# Editing a nanobody against a Prochlorococcus acyltransferase

The target was a phospholipid/glycerol acyltransferase from Prochlorococcus, possibly just one domain of it. The binding site centred on a β-strand with helices nearby, and the binder was a 122-residue nanobody. All structures and outcomes here came from computation, not from experiments.

Target sequence: MPLLHREKKICLGVDPFWSRLAMVATQDIALNNFFRRRIVIGGENLPLSGSVVLAPTHRSRWDALMLTMAAGRRITNRDCRYMVTRSEMRGVQGWFLNRLGCFPIDQGRPSLTTLRYAVDLLISSQQLVVFPEGKINRLGEPVKLKKGLIRLAQLASNKGLEIKIVPVGLAYSDVIPKFYGSASICFSKPIIISRDFKQPTNDFNIELSKSMRSAEQSALLAVGRR

Starting nanobody, numbered sequentially rather than by an antibody scheme: EVQLQASGGGLVQAGGSLRLSCAASGSTSNILSMAWYRQSPGKERELVAKSTGRGNYYADSVKGRFTISNDAAKNTVDLQMNSLKPEDTAVYYCNALYLREIGGDNPEYLVWGQGTQVTVSS

A model of the two together, with the target as the first chain:
């Protein structure tokens, strides 16, 4: 397996200097100046330790910044390690995500190399983020889950690791976020994936998508949208 | 961290009254507002009444019948429900919006209490 000498080719890792700069640029400048209100719901559901996977709805390019605000290093002492599509790793957003240790994944056909790296991070008690829809869903369509997260959960379970999957909902006062608008994020009760995970894929997907939709509805209510 | 405990629900005849109470505990010094919502089966959760530093706000369907009151010393918000109708039957939830002082960031935090059932018989 070529992973030992090629792990840096999957991800830059969390650079101590550039990650601090990225946090200031994304949180203190971009996020704080763009939204008038930022609202966090269900913060008590966010684990502060252990192997955690955050599973948010995906509605905007601002989702990652909102999630990092609510669950990142300033809150949990752990960075949010994003597993996103390659297209989302481009431009200014991509620059910041790379400095926060984020990496691309094809959720329709996730590579074993990428999944193994993700499990190694979970073994190290890191906090991962997987957008299970696999793309930004601006139209509010039903949550459709890609296979990346369930494959990750199965691989982690096969390695004897217990993980917590936290469903997350994100909402904005406008479908396309506008300057001086409001943003909200809701954390639901974690779904525990035991070391002997045997749950059928369909039952897991139903439970997760229902919890993600419920979290999104709570977030929508907070910003005055239905 | 703020926790909410709602109480006071129950069964009452149409035209009767109930008083709901929501008590906040924990780090309560920076509560910005407290509110009551309700949810009937098959319907979305809707605002009933809200108490803020700028005043009290009511849904049109309950204005004149329901009164929200805030006791800052006890960190409670009560909802006095008079002239109850069968359409007021719902699970009632309180919430609170507050600020954390730590971290230098000012997102607002919203916490929900557990629901309390209100049933109005005809």
């Amino acid at each position: 397996m070529p992973l030992l000498h090629r792990e840096k080719k999957i991800c830059l890792g969390v650079d101590p200097f550039w990650s601090r700069l990225a946090m200031v640029a994304t949180q203190d400048i971009a996020l704080n100046n763009f939204f008038r209100r930022r609202i966090v719901i269900g913060g008590e559901n966010l684990p502060l330790s252990g192997s955690v996977v955050l599973a948010p709805t995906h509605r905007s390019r601002w989702d990652a910044l909102m999630l990092t605000m609510a669950a990142g290093r300033r809150i949990t002492n752990r960075d949010c390690r994003y597993m996103v599509t390659r297209s989302e790793m481009r431009g200014v957003q991509g620059w910041f995500l790379n400095r926060l240790g984020c990496f691309p994944i094809d959720q329709g056909r996730p590579s074993l190399t990428t999944l193994r790296y993700a499990v190694d991070l979970l073994i190290s008690s890191q906090q991962l983020v997987v957008f299970p829809e696999g793309k930004i869903n601006r139209l509010g369509e039903p949550v459709k889950l890609k296979k990346g997260l369930i494959r990750l959960a199965q691989l982690a379970s096969n390695k004897g690791l217990e993980i917590k999957i936290v469903p997350v909902g994100l909402a904005y006062s406008d479908v396309i976020p506008k300057f001086y608008g409001s943003a909200s994020i809701c954390f639901s009760k974690p779904i525990i994936i035991s070391r002997d995970f045997k749950q059928p894929t369909n039952d897991f997907n139903i439970e997760l998508s229902k919890s993600m939709r419920s979290a999104e509805q709570s977030a929508l209510l907070a910003v005055g949208r239905r | 961290e703020v926790q909410l405990q709602a109480s006071g629900g129950g069964l009452v005849q149409a035209g009767g009254s109930l008083r709901l109470s929501c008590a906040a505990s924990g780090s309560t010094s920076n509560i910005l507002s407290m509110a009551w919502y309700r949810q009937s089966p098959g319907k979305e959760r809707e605002l009933v009444a809200k108490s803020t530093g700028r005043g009290n706000y009511y849904a049109d369907s309950v204005k004149g019948r329901f009164t929200i009151s805030n006791d800052a010393a006890k960190n409670t918000v009560d909802l006095q429900m008079n002239s109850l109708k069968p359409e007021d039957t719902a699970v009632y939830y309180c919430n609170a919006l507050y600020l954390r002082e730590i971290g230098g960031d000012n997102p607002e935090y919203l916490v929900w209490g557990q629901g309390t059932q209100v049933t109005v018989s005809s």

Initially, CDR3 lay along the target strand, with Glu108 and Leu110 making backbone hydrogen bonds to the target's Arg38 and Val40. In the framework, Glu44 formed a salt bridge with target Arg226, and Trp112 rested on target Leu221. Each variant was built from, and compared with, the best design so far.

## 1. Tyr109→Gln

Tyr109→Gln, in CDR3, made a far poorer predicted binder. The tyrosine had rested against target Val40; with glutamine, the nanobody could not be placed reliably. A flexible amide probably covers that hydrophobic spot less well than an aromatic ring.

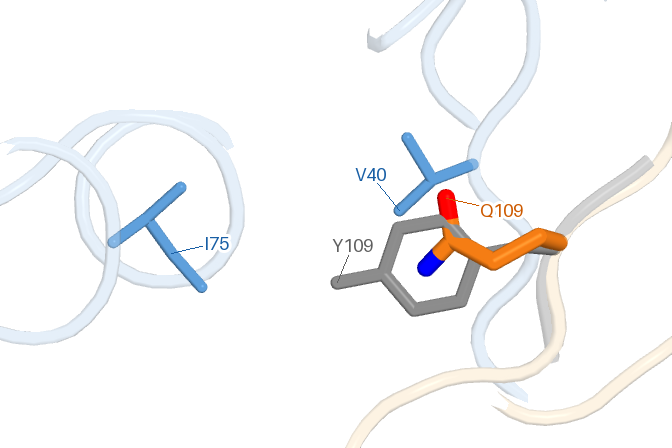
Tyr109→Gln near target Val40 and Ile75, with the old side chain gray, the new one orange and target residues blue. Here and below, any dashes link polar atoms that lie close in one sampled model; the description keeps to bonds found in a majority of the models.

## 2. Leu97→Ile + Pro107→Phe

With Leu97→Ile + Pro107→Phe, both in CDR3, the nanobody was a poorer predicted binder. Position 97 lost its faint contact with target Arg37 and Ile39, while Phe107 met target Arg38 and Met69, as proline had.

The pose shifted, bringing binder Ile102 onto target Arg74 and Ile75, and binder Asp105 near the similarly charged target Asp28. The ring may have been too bulky, though the edits were not separated.

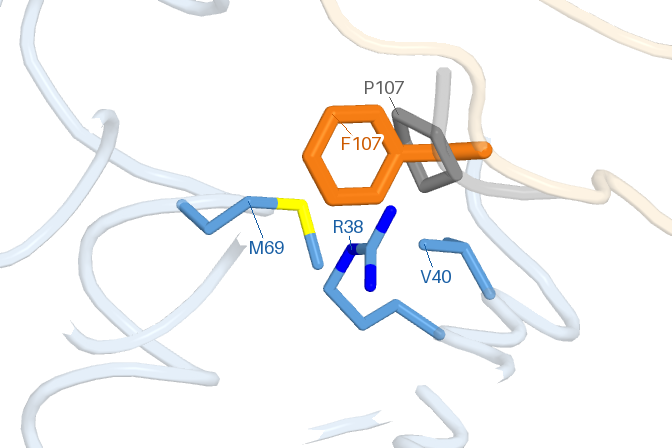
Pro107→Phe with target Arg38, Val40 and Met69.

## 3. Leu97→Val + Tyr109→Arg

Leu97→Val + Tyr109→Arg gave a much poorer predicted binder. The nanobody moved: Val97 now touched target Pro200, Arg109 found no lasting partner, and the framework salt bridge to target Arg226 disappeared. A charged side chain plausibly suited target Val40 badly, but the valine edit may also have contributed.

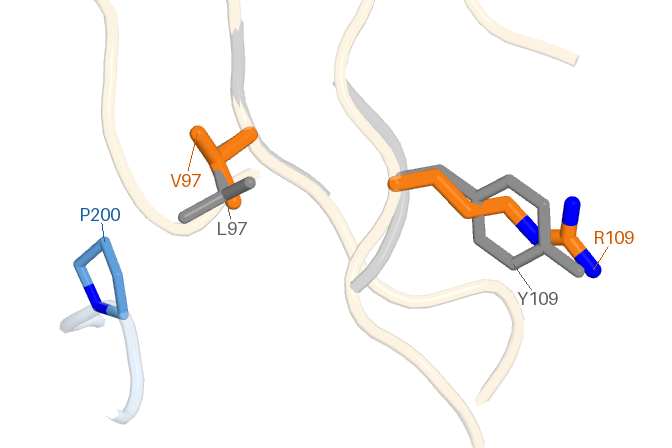
Tyr109→Arg + Leu97→Val with target Pro200, the old binder laid onto the new pose.

## 4. Asn56→Ile

Asn56→Ile left predicted binding about the same. Neither side chain at this CDR2 position kept in contact with the target, so the added hydrophobic surface apparently had nothing to act on. The starting design stayed.

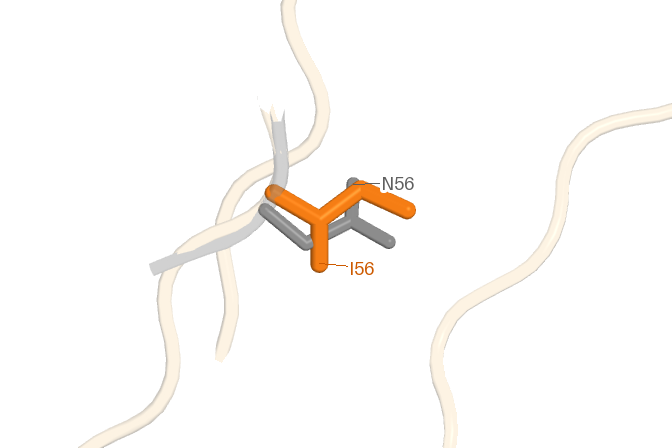
Asn56→Ile, with no target residue close enough to draw.

## 5. Asp105→Leu + Glu108→His

The CDR3 pair Asp105→Leu + Glu108→His was a far poorer predicted binder. Aspartate had only grazed target Asn32 and Arg38, whereas leucine packed against both, plus Gln27 and Met69. Binder Ile102 reached target Ile75, but Pro107 came away from target Arg38.

His108 kept the backbone hydrogen bonds and lay against target Arg37 and Ile39. Lacking a negative charge, it lost glutamate's salt bridge to Arg37, a likely but unisolated cause.

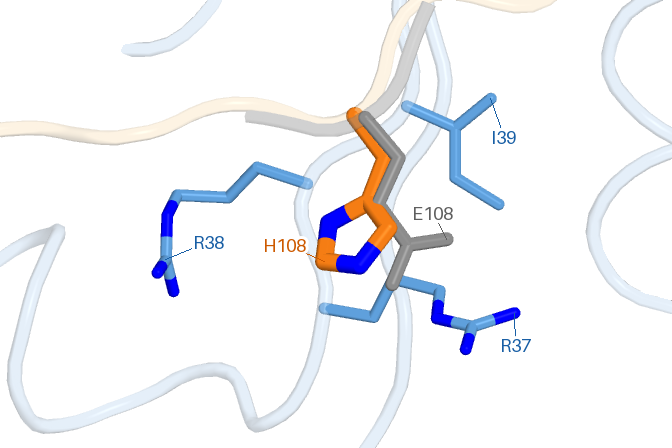
Glu108→His with target Arg37, Arg38 and Ile39.

## 6. Tyr109→Gly

Tyr109→Gly also produced a much poorer predicted binder. No dependable pose emerged. Glycine leaves nothing to cover target Val40 and makes the backbone more flexible. As with glutamine and arginine, losing the ring seemed the common problem.

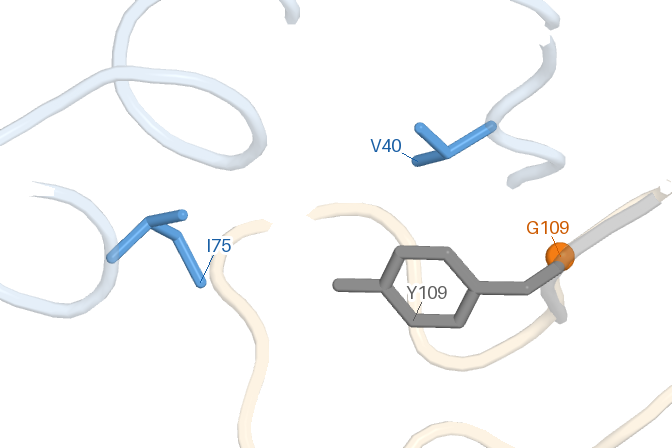
Tyr109→Gly with target Val40 and Ile75, the variant laid onto the earlier pose.

## 7. Asp105→Phe

Asp105→Phe was neither a better nor a poorer predicted binder. The ring replaced aspartate's light touch with packing on target Gln27, Asn32, Arg38 and Met69, and the pose shifted, with binder Ile102 meeting target Arg74 and Ile75.

Extra contact brought no benefit, so the edit was not kept. Tolerance of a hydrophobic residue here pointed further toward His108 as the problem in variant 5.

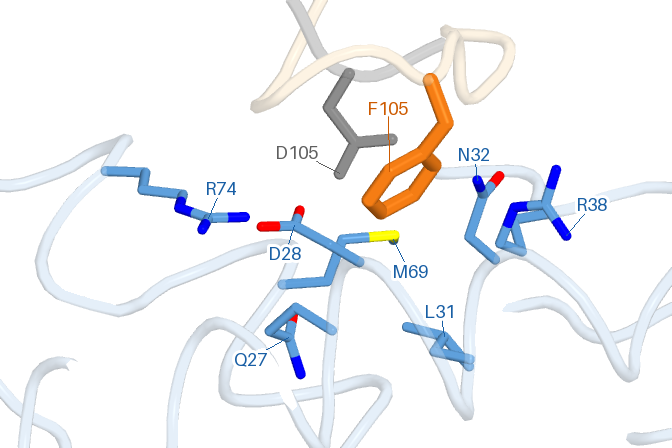
Asp105→Phe with target Gln27, Asp28, Asn32, Arg38 and Met69.

## 8. Asn106→Lys + Leu110→Met

Asn106→Lys + Leu110→Met yielded a better predicted binder. Lys106, like asparagine, only brushed target Arg38. Met110 retained the backbone hydrogen bond to target Val40 and extended leucine's packing on Ile41 to Ile39 and Ala222.

Methionine's flexible chain may fit well between strand and helix, although neither edit was tested alone. Both were carried forward in the new best design so far.

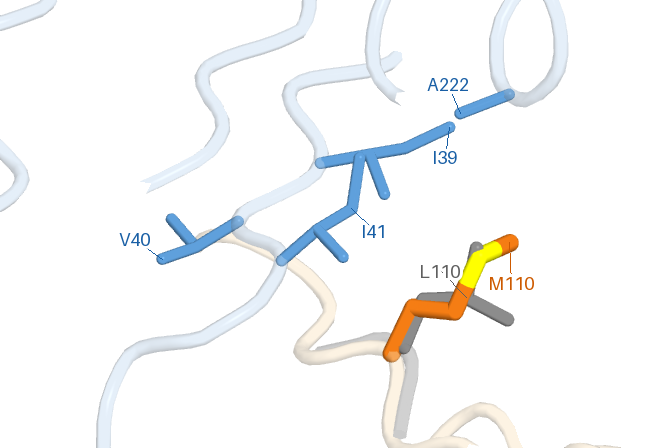
Leu110→Met with target Ile39, Val40, Ile41 and Ala222.

## 9. Glu108→Asn

After Glu108→Asn, the design was a far poorer predicted binder. Glutamate had combined a salt bridge to target Arg37 with backbone bonds to Arg38 and Val40; the shorter, neutral asparagine left no trustworthy pose. Together with the histidine variant, this suggested that the negative charge helped anchor CDR3.

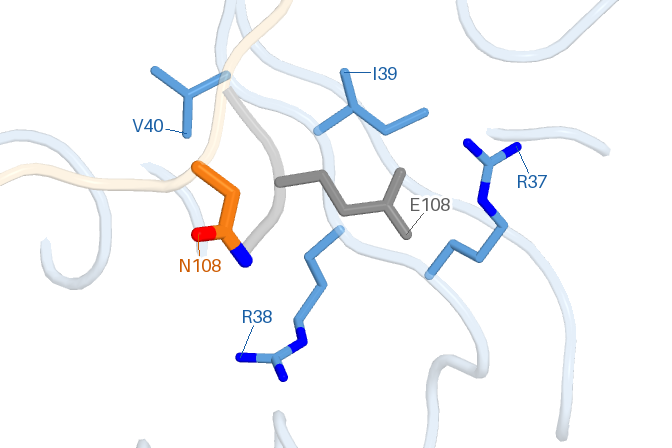
Glu108→Asn with target Arg37 through Val40, the variant laid onto the earlier pose.

## 10. Arg100→Lys + Met110→Phe

Arg100→Lys + Met110→Phe resulted in a much poorer predicted binder. In CDR3, Arg100 had skimmed target Gly43 and Ile75, and lysine reached only Ile75. Phe110 kept its backbone bond and its packing on target Ile39 and Ile41, but lost Ala222.

Framework Tyr37 and Arg45, which had been resting on target Leu221, let go. Binder Asp105 traded a backbone hydrogen bond to target Arg38 for packing, and Ile102 met target Arg74 and Ile75. A rigid ring may have pushed the framework off the helix, though the lysine could share responsibility.

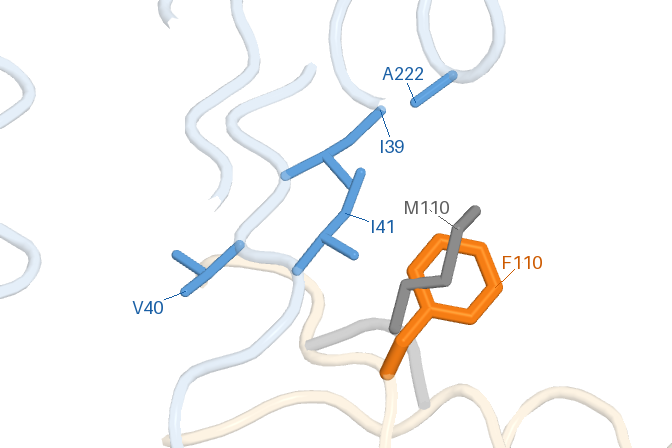
Met110→Phe with target Ile39, Val40, Ile41 and Ala222.

## 11. Leu97→Gly + Asp105→Trp

A far poorer predicted binder came from Leu97→Gly + Asp105→Trp. Gly97 lost leucine's slight contact with target Arg37 and Ile39. Trp105 gave up the backbone bond to target Arg38, but packed on Gln27, Asn32, Arg38 and Met69 and hydrogen-bonded to Asp28.

These contacts did not readily explain so large a loss. Glycine may have loosened the base of CDR3, or tryptophan may have been too large.

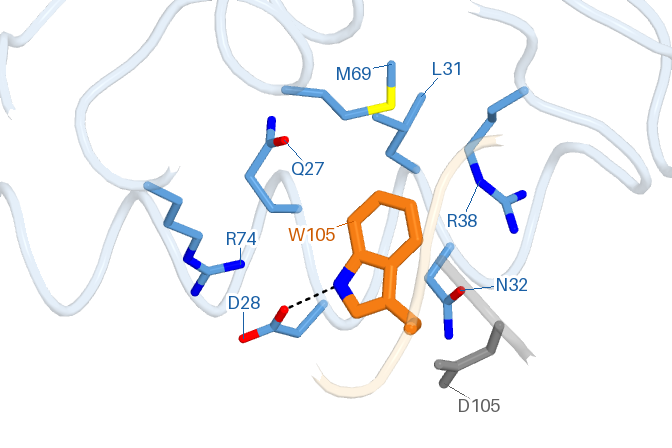
Asp105→Trp with target Gln27, Asp28, Asn32, Arg38 and Met69.

## 12. Pro107→Ile

Pro107→Ile made a better predicted binder and was carried forward. Proline in this background touched target Arg38, Val40 and Met69; isoleucine kept Arg38 and Met69. Binder Ile102 settled on target Arg74 and Ile75, while Asp105 lost its backbone bond and approached target Asp28.

Similar shifts had appeared in poorer variants, so contacts alone did not account for the gain. Isoleucine favors an extended backbone, which may suit a segment pairing with a strand.

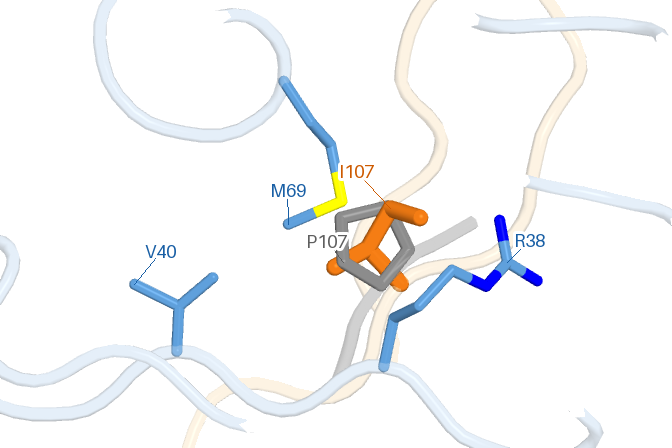
Pro107→Ile with target Arg38, Val40 and Met69.

## 13. Leu97→Ile

Leu97→Ile, this time alone, gave a comparable predicted binder and was not kept. Isoleucine still grazed target Arg37 but no longer Ile39. That tolerance suggested Phe107 had caused the loss in variant 2, although the backgrounds differed.

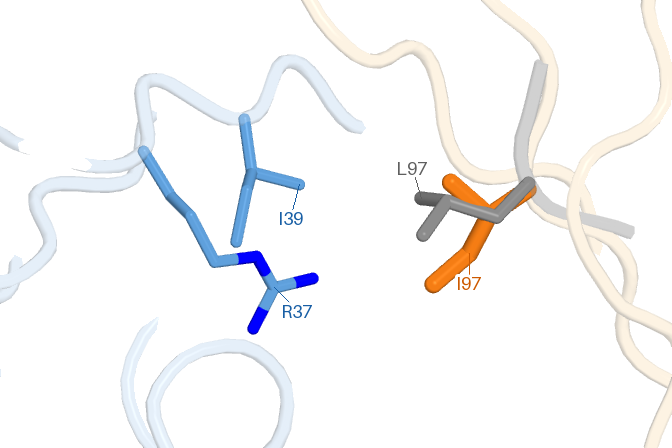
Leu97→Ile with target Arg37 and Ile39.

## 14. Ile102→Tyr

With Ile102→Tyr in CDR3, the design became a poorer predicted binder. Tyrosine kept isoleucine's contacts with target Arg74 and Ile75, added Met69 and hydrogen-bonded to Gln27. Binder Asp105 moved away from target Asp28 and formed a salt bridge with Arg38.

However, framework Tyr37 and Arg45 again lost target Leu221. Accommodating the larger ring may have cost more there than it gained locally.

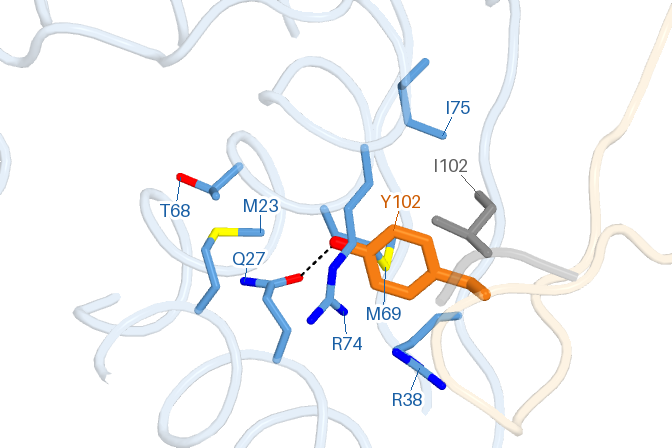
Ile102→Tyr with target Gln27, Met69, Arg74 and Ile75.

## 15. Leu99→Glu

Leu99→Glu proved a better predicted binder and was kept. Neither residue at this CDR3 position touched the target consistently, so contacts offered no explanation. Glutamate might have influenced the loop's shape or complemented the arginine-rich site from a distance.

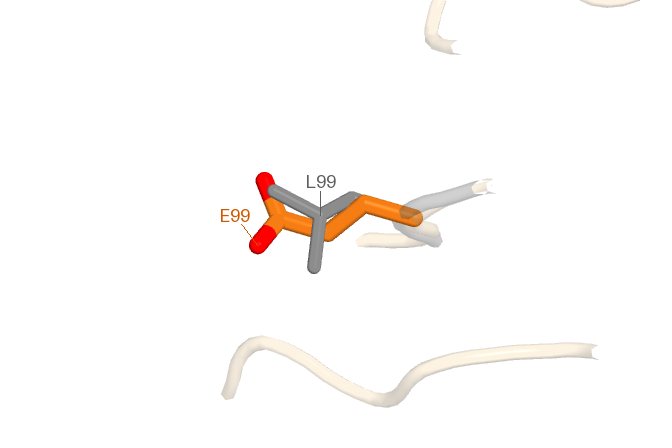
Leu99→Glu, with no target residue close enough to draw.

## The resulting design

The best design overall carried Leu99→Glu + Asn106→Lys + Pro107→Ile + Leu110→Met. It was a far better predicted binder than the start, with a confidently modelled interface.

Final sequence: EVQLQASGGGLVQAGGSLRLSCAASGSTSNILSMAWYRQSPGKERELVAKSTGRGNYYADSVKGRFTISNDAAKNTVDLQMNSLKPEDTAVYYCNALYEREIGGDKIEYMVWGQGTQVTVSS

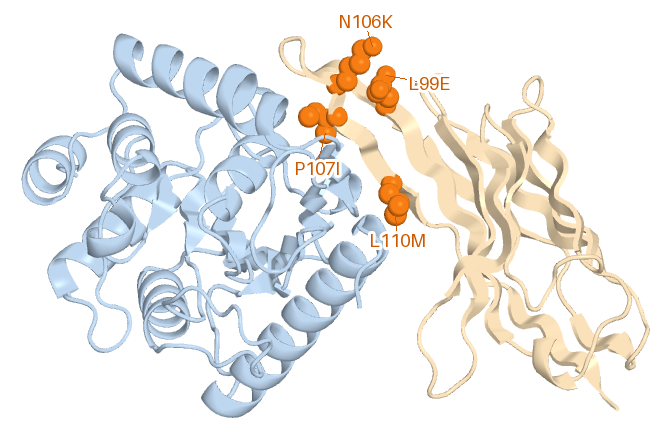
The final complex, with the target pale blue, the binder pale orange and the changed side chains as orange spheres.

## What this target wants

The predictions favor a CDR3 paired with the target strand through the backbones of binder positions 108 and 110. Along it, they favor isoleucine at 107 against target Arg38 and Met69, glutamate at 108 for Arg37, and tyrosine at 109 over Val40. Flexible methionine at 110, adopted together with Lys106, packed against target Ile41 and Ala222.

Around that core, the favored design placed Ile102 on target Arg74 and Ile75, and Glu99 out of direct contact. Its framework held target Leu221 through Tyr37, Arg45 and Trp112, and target Arg226 through Glu44.

The predictions argue against removing the charge at 108 or the ring at 109, and against tyrosine at 102. Phenylalanine at 107 or 110 and glycine at 97 are also suspect, though each was tried only in a pair. Larger side chains at 105 added contacts without improving predicted binding.